Scientist: How does a nanobody hold a helical surface where greasy side chains lie among polar and charged ones? Covering the first kind sheds water, but burying the second without a partner costs energy. The target is an anti-sigma factor antagonist from Streptomyces, possibly just one domain of it.

The target sequence is: MEEGQYYPRLDGPRRAAGGTTVLELRGDLDILAVSVLSDRLDEFTGAQGADLVIDLRAVTFIDCAGLSLLSRARHRTRQRGGRLRLTGVVAGGSVARLLRMTGLRGDFETVPEEAGSEDALAADGADRDGLPAGADDIAVA

The starting nanobody, numbered sequentially along its chain, is: DVQLQASGGGSVQAGGSLRLSCVASQNILSFNFMGWYRQVPGSQRERVALIMNGIIDYAGSVEGRFTISRDNAKNSIYLQMNNLKPEDSAVYYCRALDDYLYWGQGTQVTVSS

Here is the predicted structure of the unmutated complex.
């Protein structure tokens, strides 16, 4: 149905605490993703000293062409004194499996999903003082 | 079924060089992933160098000392290993991926101090 569910996309950038830039990848990470996303990823990974997190929660599939996007991003970031981390690498999911099968798991720094950027905003958006009032709950938590 | 045969291992003193070869029984142009791994007895296999969709990736411990390359006409990939260290001693394996994972037989590299 919706073309967008599987079509590869990069959403963002989104700024997180500490100056980290979050880039969300979505859809199928395959050879089409290389074709449509490489230039945009290169813009972020080409910056000197970039601090990037790539969020993979919305990735529906990955193969070795898609993995090459992540490897290229890591290489470019490291060459320029930056840092690249992955989040949303779900145990038992396709990304985790492919990283293990290829032996690349130890080369990528992973972080737990930050308490969801939206959820964290809703839950602790005020860092807070005020605690909620149930404010929370505007955002789903 | 794809067969991969790694060769070129041997014994060398620290600081020396070796070149490993891996020959595939089928045309390697269809593989979008090929690479070298190594294993010390009692440990898991670890990645050394990969070619994925034309992108080359090295383990940090070998970057700058090892070079992976491929020769499509000979259905082969190579690993040039320079400035070898005792910790590079291992059985080296090549691997390819299309729909299935294939391992070749390994070739022993031994680096003496």

Colleague: All the structures and binding changes here are computed from modelled interfaces, and none is measured. Each mutant is compared with the incumbent, the best design so far.

Scientist: The binder's R95, in CDR3, hydrogen-bonds to the backbone of target M101. Is the binder predicted to bind better with R95V?

Colleague: No, worse. The mutant has no reliable placement on the target. Valine is short and has no side-chain hydrogen-bond donor, so losing that backbone link is a plausible cause. R95 stays.

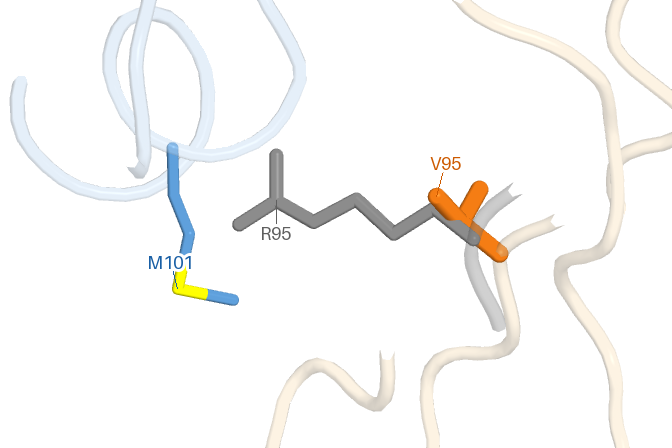
R95V beside target M101, with the old side chain gray, the new one orange and target residues blue. The close-ups each come from a single predicted structure, whose polar contacts are dashed; the text follows the consensus of the predictions, so the two can differ.

Scientist: In CDR2, N53 rests against target A65. If the N53R mutant were made, would it be expected to lose grip?

Colleague: Yes, its predicted grip loosens, and how it would sit is uncertain. A long, charged arginine may be hard to accommodate against a small nonpolar residue on a helix. The incumbent keeps N53.

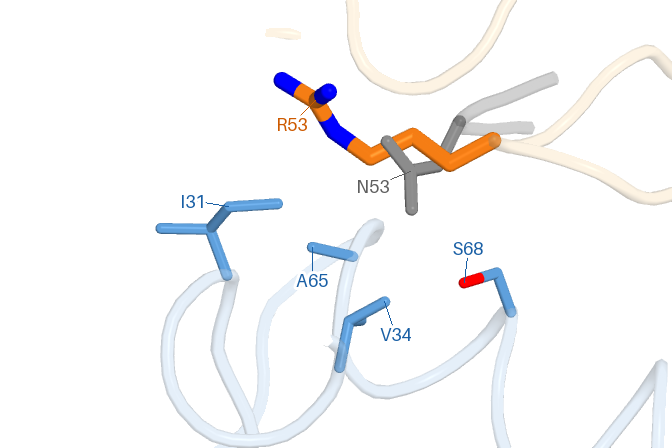
N53R near target I31, V34, A65 and S68.

Scientist: L50, also in CDR2, packs against target L104. True or false: L50R changes predicted binding very little.

Colleague: False; it deteriorates. No dependable complex emerges. I infer that arginine disrupts a close fit between leucines and brings charge to a greasy contact. L50 is retained.

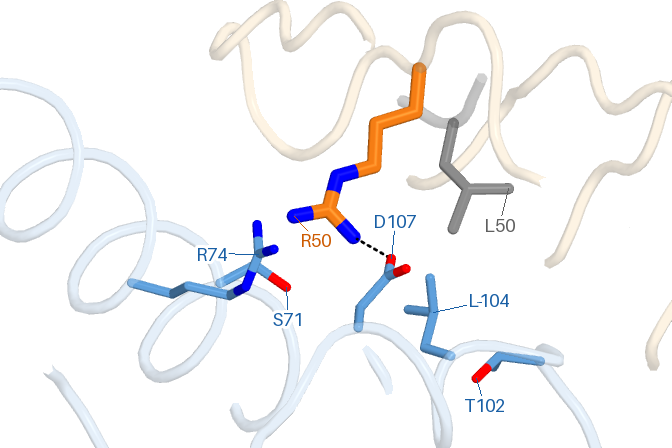
L50R with target S71, T102, L104 and D107.

Scientist: The binder's D57, in CDR2, hydrogen-bonds to target S71 but lies near target D107, another negative charge. After D57N, does the modelled binder attach better?

Colleague: No, about as before. The binder shifts, and N57 hydrogen-bonds to D107 in place of S71. Removing the repulsion may be offset by that rearrangement. The substitution is not carried forward.

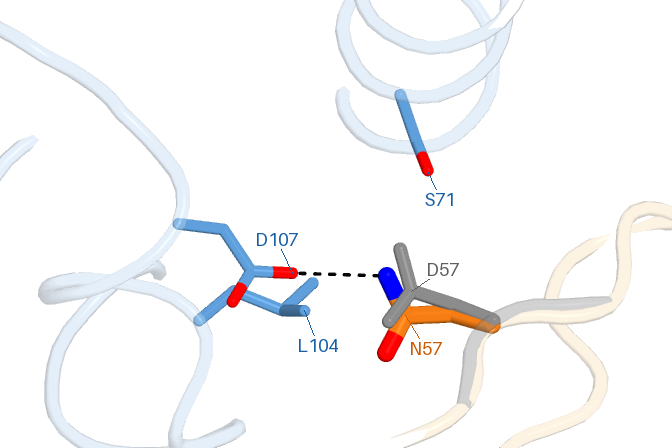
D57N with target S71, L104 and D107, the old binder laid onto the new pose.

Scientist: Back to N53 and its contact with target A65. Would N53D likely compromise the hold?

Colleague: Yes, the prediction is a weaker hold, with no settled binding arrangement. Aspartate is nearly the size of asparagine, so bulk alone cannot explain both substitutions here. This spot probably dislikes charge of either sign, and N53 remains.

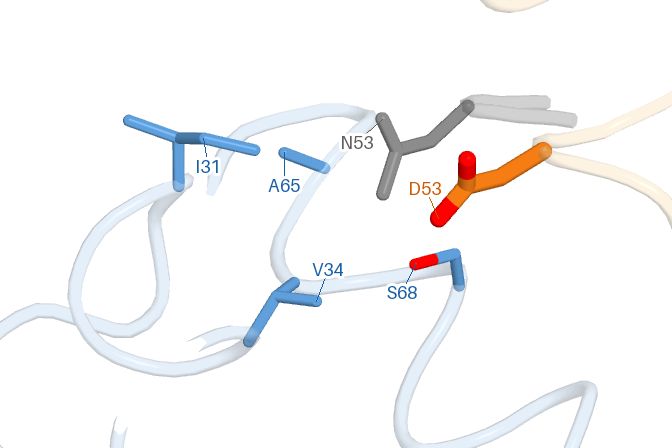
N53D near target I31, V34, A65 and S68.

Scientist: M52, in CDR2, lies against target L67 and L104. Is predicted binding better after M52T, or not?

Colleague: Not. It's worse, and the model cannot place the mutant with confidence. Methionine is long and flexible enough to bridge those leucines, whereas the shorter, more polar threonine probably leaves a gap. M52 stays.

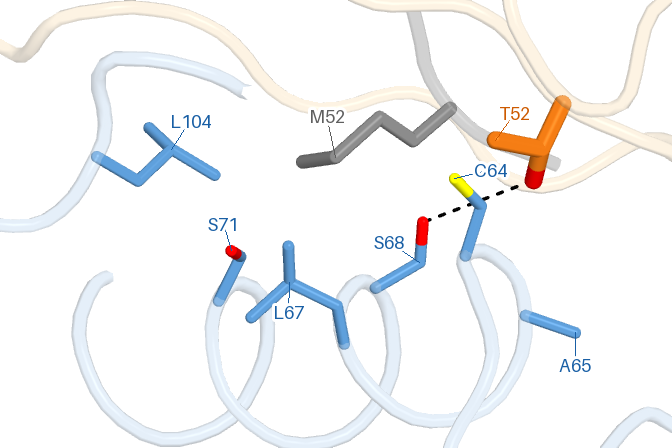
M52T among target C64, L67, S68 and L104.

Scientist: In CDR3, L97 touches target C64. Does the binder bind better with L97R in the model?

Colleague: No, worse. There is no trustworthy pose to inspect. Cysteine offers a largely nonpolar contact, with nothing to repay arginine for giving up its water. That is the likely trouble, and the incumbent stands.

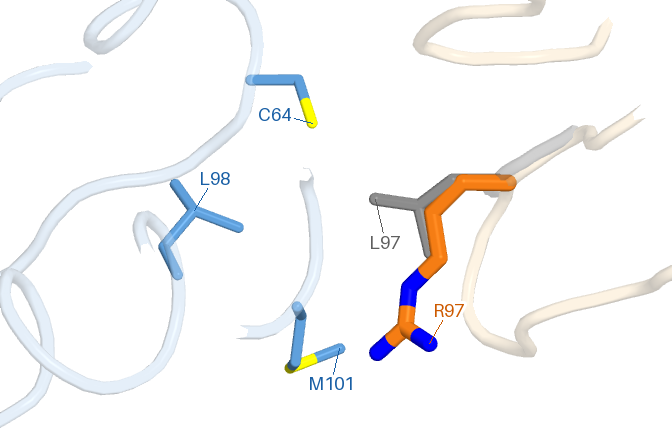
L97R near target C64, L98 and M101, the mutant laid onto the earlier design's pose.

Scientist: Consider L50 again, against target L104. Would an L50M mutant be expected to lose grip?

Colleague: Yes, its computed grip loosens, and its orientation is left in doubt. Methionine is nonpolar and similar in volume, so greasiness seems insufficient. Leucine's branched shape may be what matters, and it is kept.

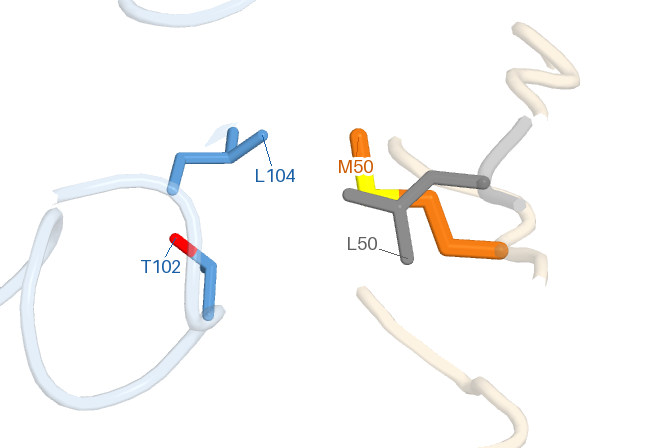
L50M beside target T102 and L104.

Scientist: F33, in CDR1, packs against target C64 and T102. True or false: F33V makes very little difference to predicted binding.

Colleague: False; binding is predicted to deteriorate, and no convincing complex forms. Valine keeps the nonpolar character but probably cannot cover the surface that the ring spans. F33 remains.

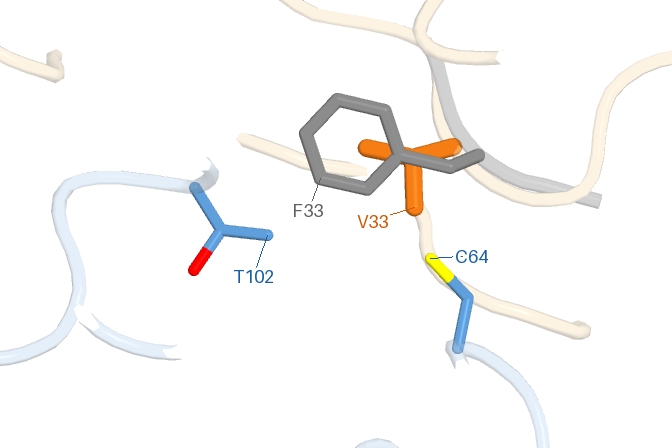
F33V with target C64 and T102.

Scientist: What about L50W, replacing that same leucine against target L104? Does the modelled binder attach better than before?

Colleague: No, it attaches less well, without a well-defined pose. Tryptophan may crowd the contact. With arginine and methionine also faring worse, a requirement for leucine's particular shape fits best. L50 stays.

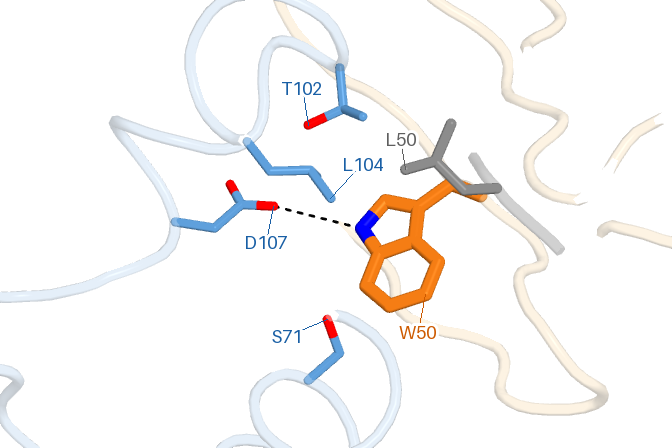
L50W with target S71, T102, L104 and D107.

Scientist: I55, in CDR2, sits against target S68. Would I55E likely compromise the hold?

Colleague: Unlikely; the hold is predicted to tighten. E55 packs against target R72, and a negative side chain plausibly suits this polar, positively charged stretch of helix better than isoleucine does.

The binder's framework also gains contacts with the target's C-terminal loop. Y37 meets I138, Q44 meets A139, and R45 forms a backbone-to-backbone hydrogen bond with A139. The benefit therefore may not be entirely local. The I55E mutant becomes the incumbent.

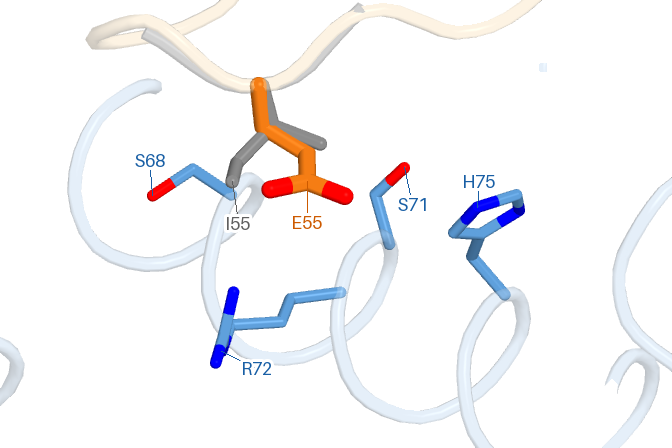
I55E with target S68, S71, R72 and H75, the old binder laid onto the new pose.

Scientist: N32, in CDR1, only grazes target C64 and A65. Is computed binding better after N32F, or not?

Colleague: Not. It's far worse, with no credible placement. Such light contacts do not explain so large a loss. The ring might crowd the target or disturb CDR1 next to F33. N32 is kept.

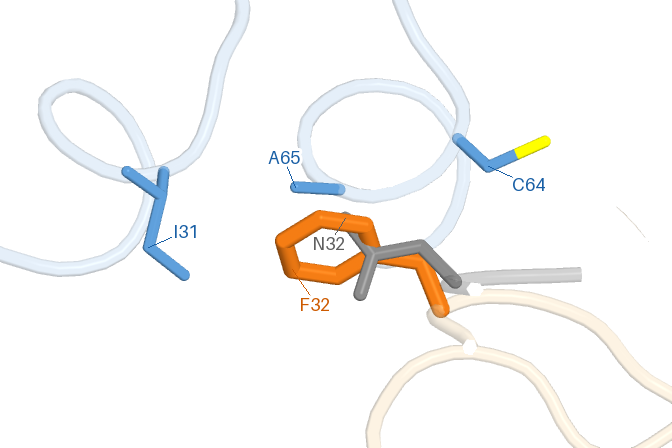
N32F near target I31, C64 and A65.

Scientist: Return to F33, which covers target C64 and T102. Is the binder predicted to bind better with F33Q?

Colleague: No, far worse. The model finds no arrangement it can trust. Glutamine has length but is polar, while valine is nonpolar but small. Together they suggest a need for a broad hydrophobic face, so F33 stays.

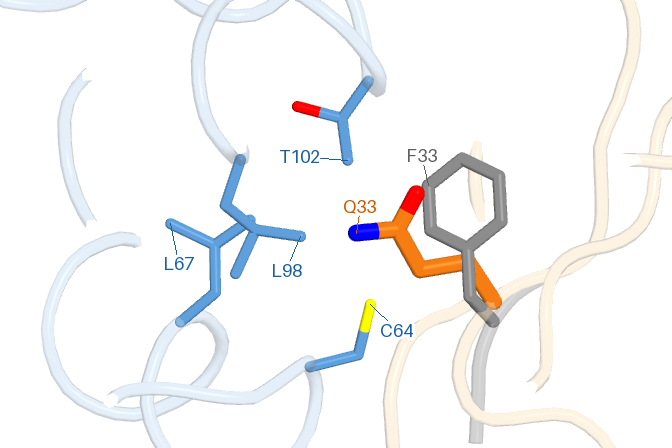
F33Q near target C64, L67, L98 and T102, the mutant laid onto the earlier design's pose.

Scientist: L97 still touches target C64, now in a binder carrying E55. Would L97R be expected to loosen this incumbent's grip?

Colleague: Yes, the predicted grip loosens greatly, and again the pose is unresolved. Arginine fares badly in both backgrounds, which supports the idea that this patch penalizes buried charge. The incumbent is unchanged.

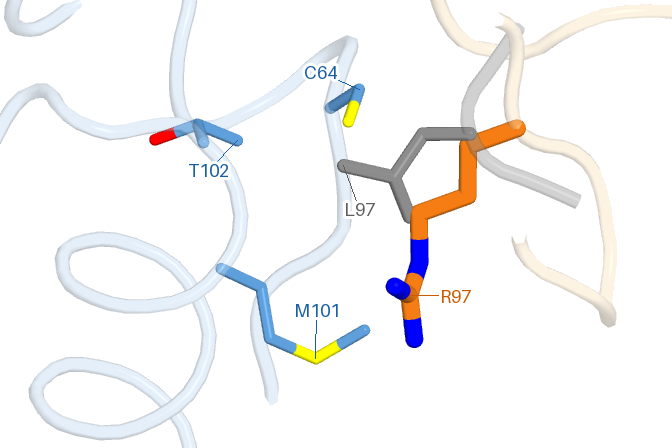
L97R near target C64, M101 and T102, the mutant laid onto the earlier design's pose.

Scientist: Take that same L97 against target C64. True or false: L97W changes predicted binding very little.

Colleague: False; it improves greatly. W97 keeps the C64 contact and also reaches target L98, T102 and L131. Its broad ring probably fills nonpolar space that leucine leaves open, without arginine's charge.

Contacts along the target's C-terminal loop rearrange too. Binder Y37 moves from I138 to V140, while R45 packs against I138 and switches its backbone hydrogen bond from A139 to A141. Binder M52 loses a contact with target S68. This mutant, carrying I55E and L97W, is the new incumbent.

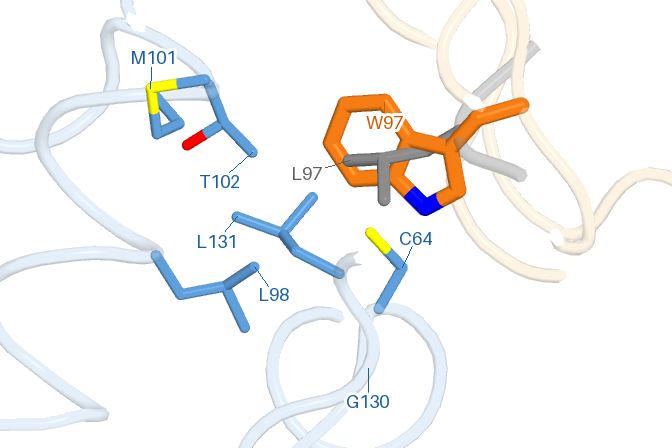
L97W among target C64, L98, M101, T102 and L131.

Scientist: In this incumbent, D57 packs against and hydrogen-bonds to target H75, still near the like charge of D107. After D57H, does the modelled binder attach better?

Colleague: No, it attaches far less well, and its position becomes uncertain. Asparagine was tolerated in the starting design, so the charge may be dispensable, though the neighbors differ now. More likely, the bulkier ring fits poorly beside H75. D57 is retained.

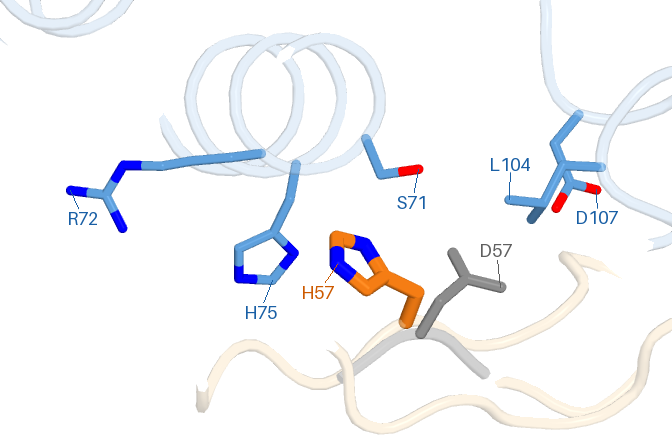
D57H with target S71, R72, H75, L104 and D107.

Scientist: E55 now lies against target R72 and hydrogen-bonds to H75. Would E55Y likely compromise the hold?

Colleague: Yes, severely, according to the prediction. The binder shifts, and Y55 packs against target S68, S71 and R72 but lacks the bond to H75. The binder's Y37 and R45 also lose their links to target I138, V140 and A141.

Broader local packing apparently cannot make up for this. Glutamate outdoes both isoleucine and tyrosine here, which suggests that charge and hydrogen bonding matter more than bulk. E55 stays.

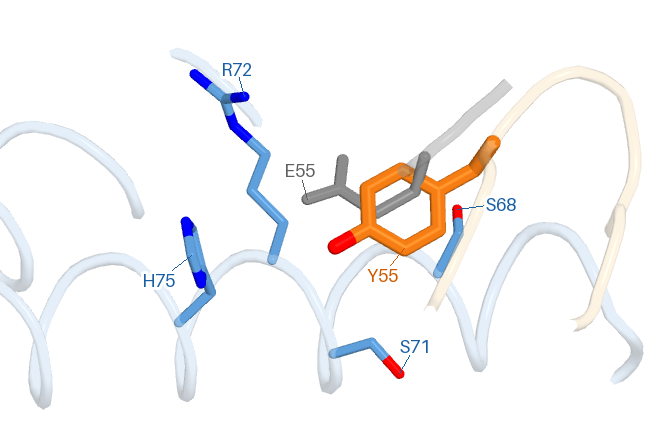
E55Y with target S68, S71, R72 and H75.

Scientist: N32 now just brushes target C64. Is predicted binding better after N32W, or not?

Colleague: Not. It's far worse, and no reliable complex results. The contacts again leave the cause unclear, but phenylalanine and tryptophan both suggest that a large ring is unwelcome here. A light contact need not mean spare room. N32 remains.

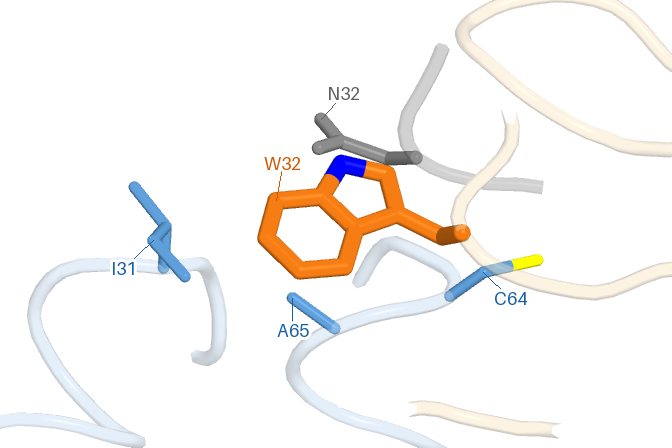
N32W near target I31, C64 and A65.

Scientist: Which design comes out best overall?

Colleague: The one carrying I55E and L97W. It is predicted to bind far better than the starting nanobody, and its modelled interface is confident, though real binding is unknown.

Its sequence is: DVQLQASGGGSVQAGGSLRLSCVASQNILSFNFMGWYRQVPGSQRERVALIMNGEIDYAGSVEGRFTISRDNAKNSIYLQMNNLKPEDSAVYYCRAWDDYLYWGQGTQVTVSS

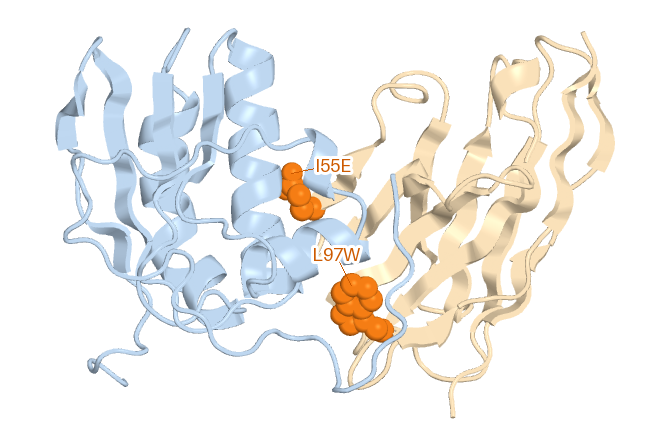
The whole final complex, with the target pale blue, the binder pale orange and the side chains that differ from the start as orange spheres.

Scientist: So what does this target want from a binder?

Colleague: The predictions favor a closely fitted nonpolar center. On the binder, that means F33's ring over target C64 and T102, a large uncharged ring at 97 reaching L98 and L131, branched L50 against L104, and long M52 across L67 and L104.

Around it they favor well-placed polar groups on the binder: E55 toward target R72 and H75, a compact residue such as aspartate at 57, neutral N53 by A65, and R95 bonding to the M101 backbone.

The binder's framework also contributes contacts, although no substitution tests them. Y37 and R47 hydrogen-bond to the target backbone at T102 and G103, and R47 and E63 form salt bridges with target D107 and R78, respectively. Y37, Q44, R45 and W103, along with CDR3's L101, meet the target's C-terminal loop.

The predictions argue against charge at binder positions 50, 53 and 97, smaller side chains at 33, 52 and 95, and rings at 32, 50, 55 and 57. They reward added bulk at 97, where a nonpolar surface appears to have room for it.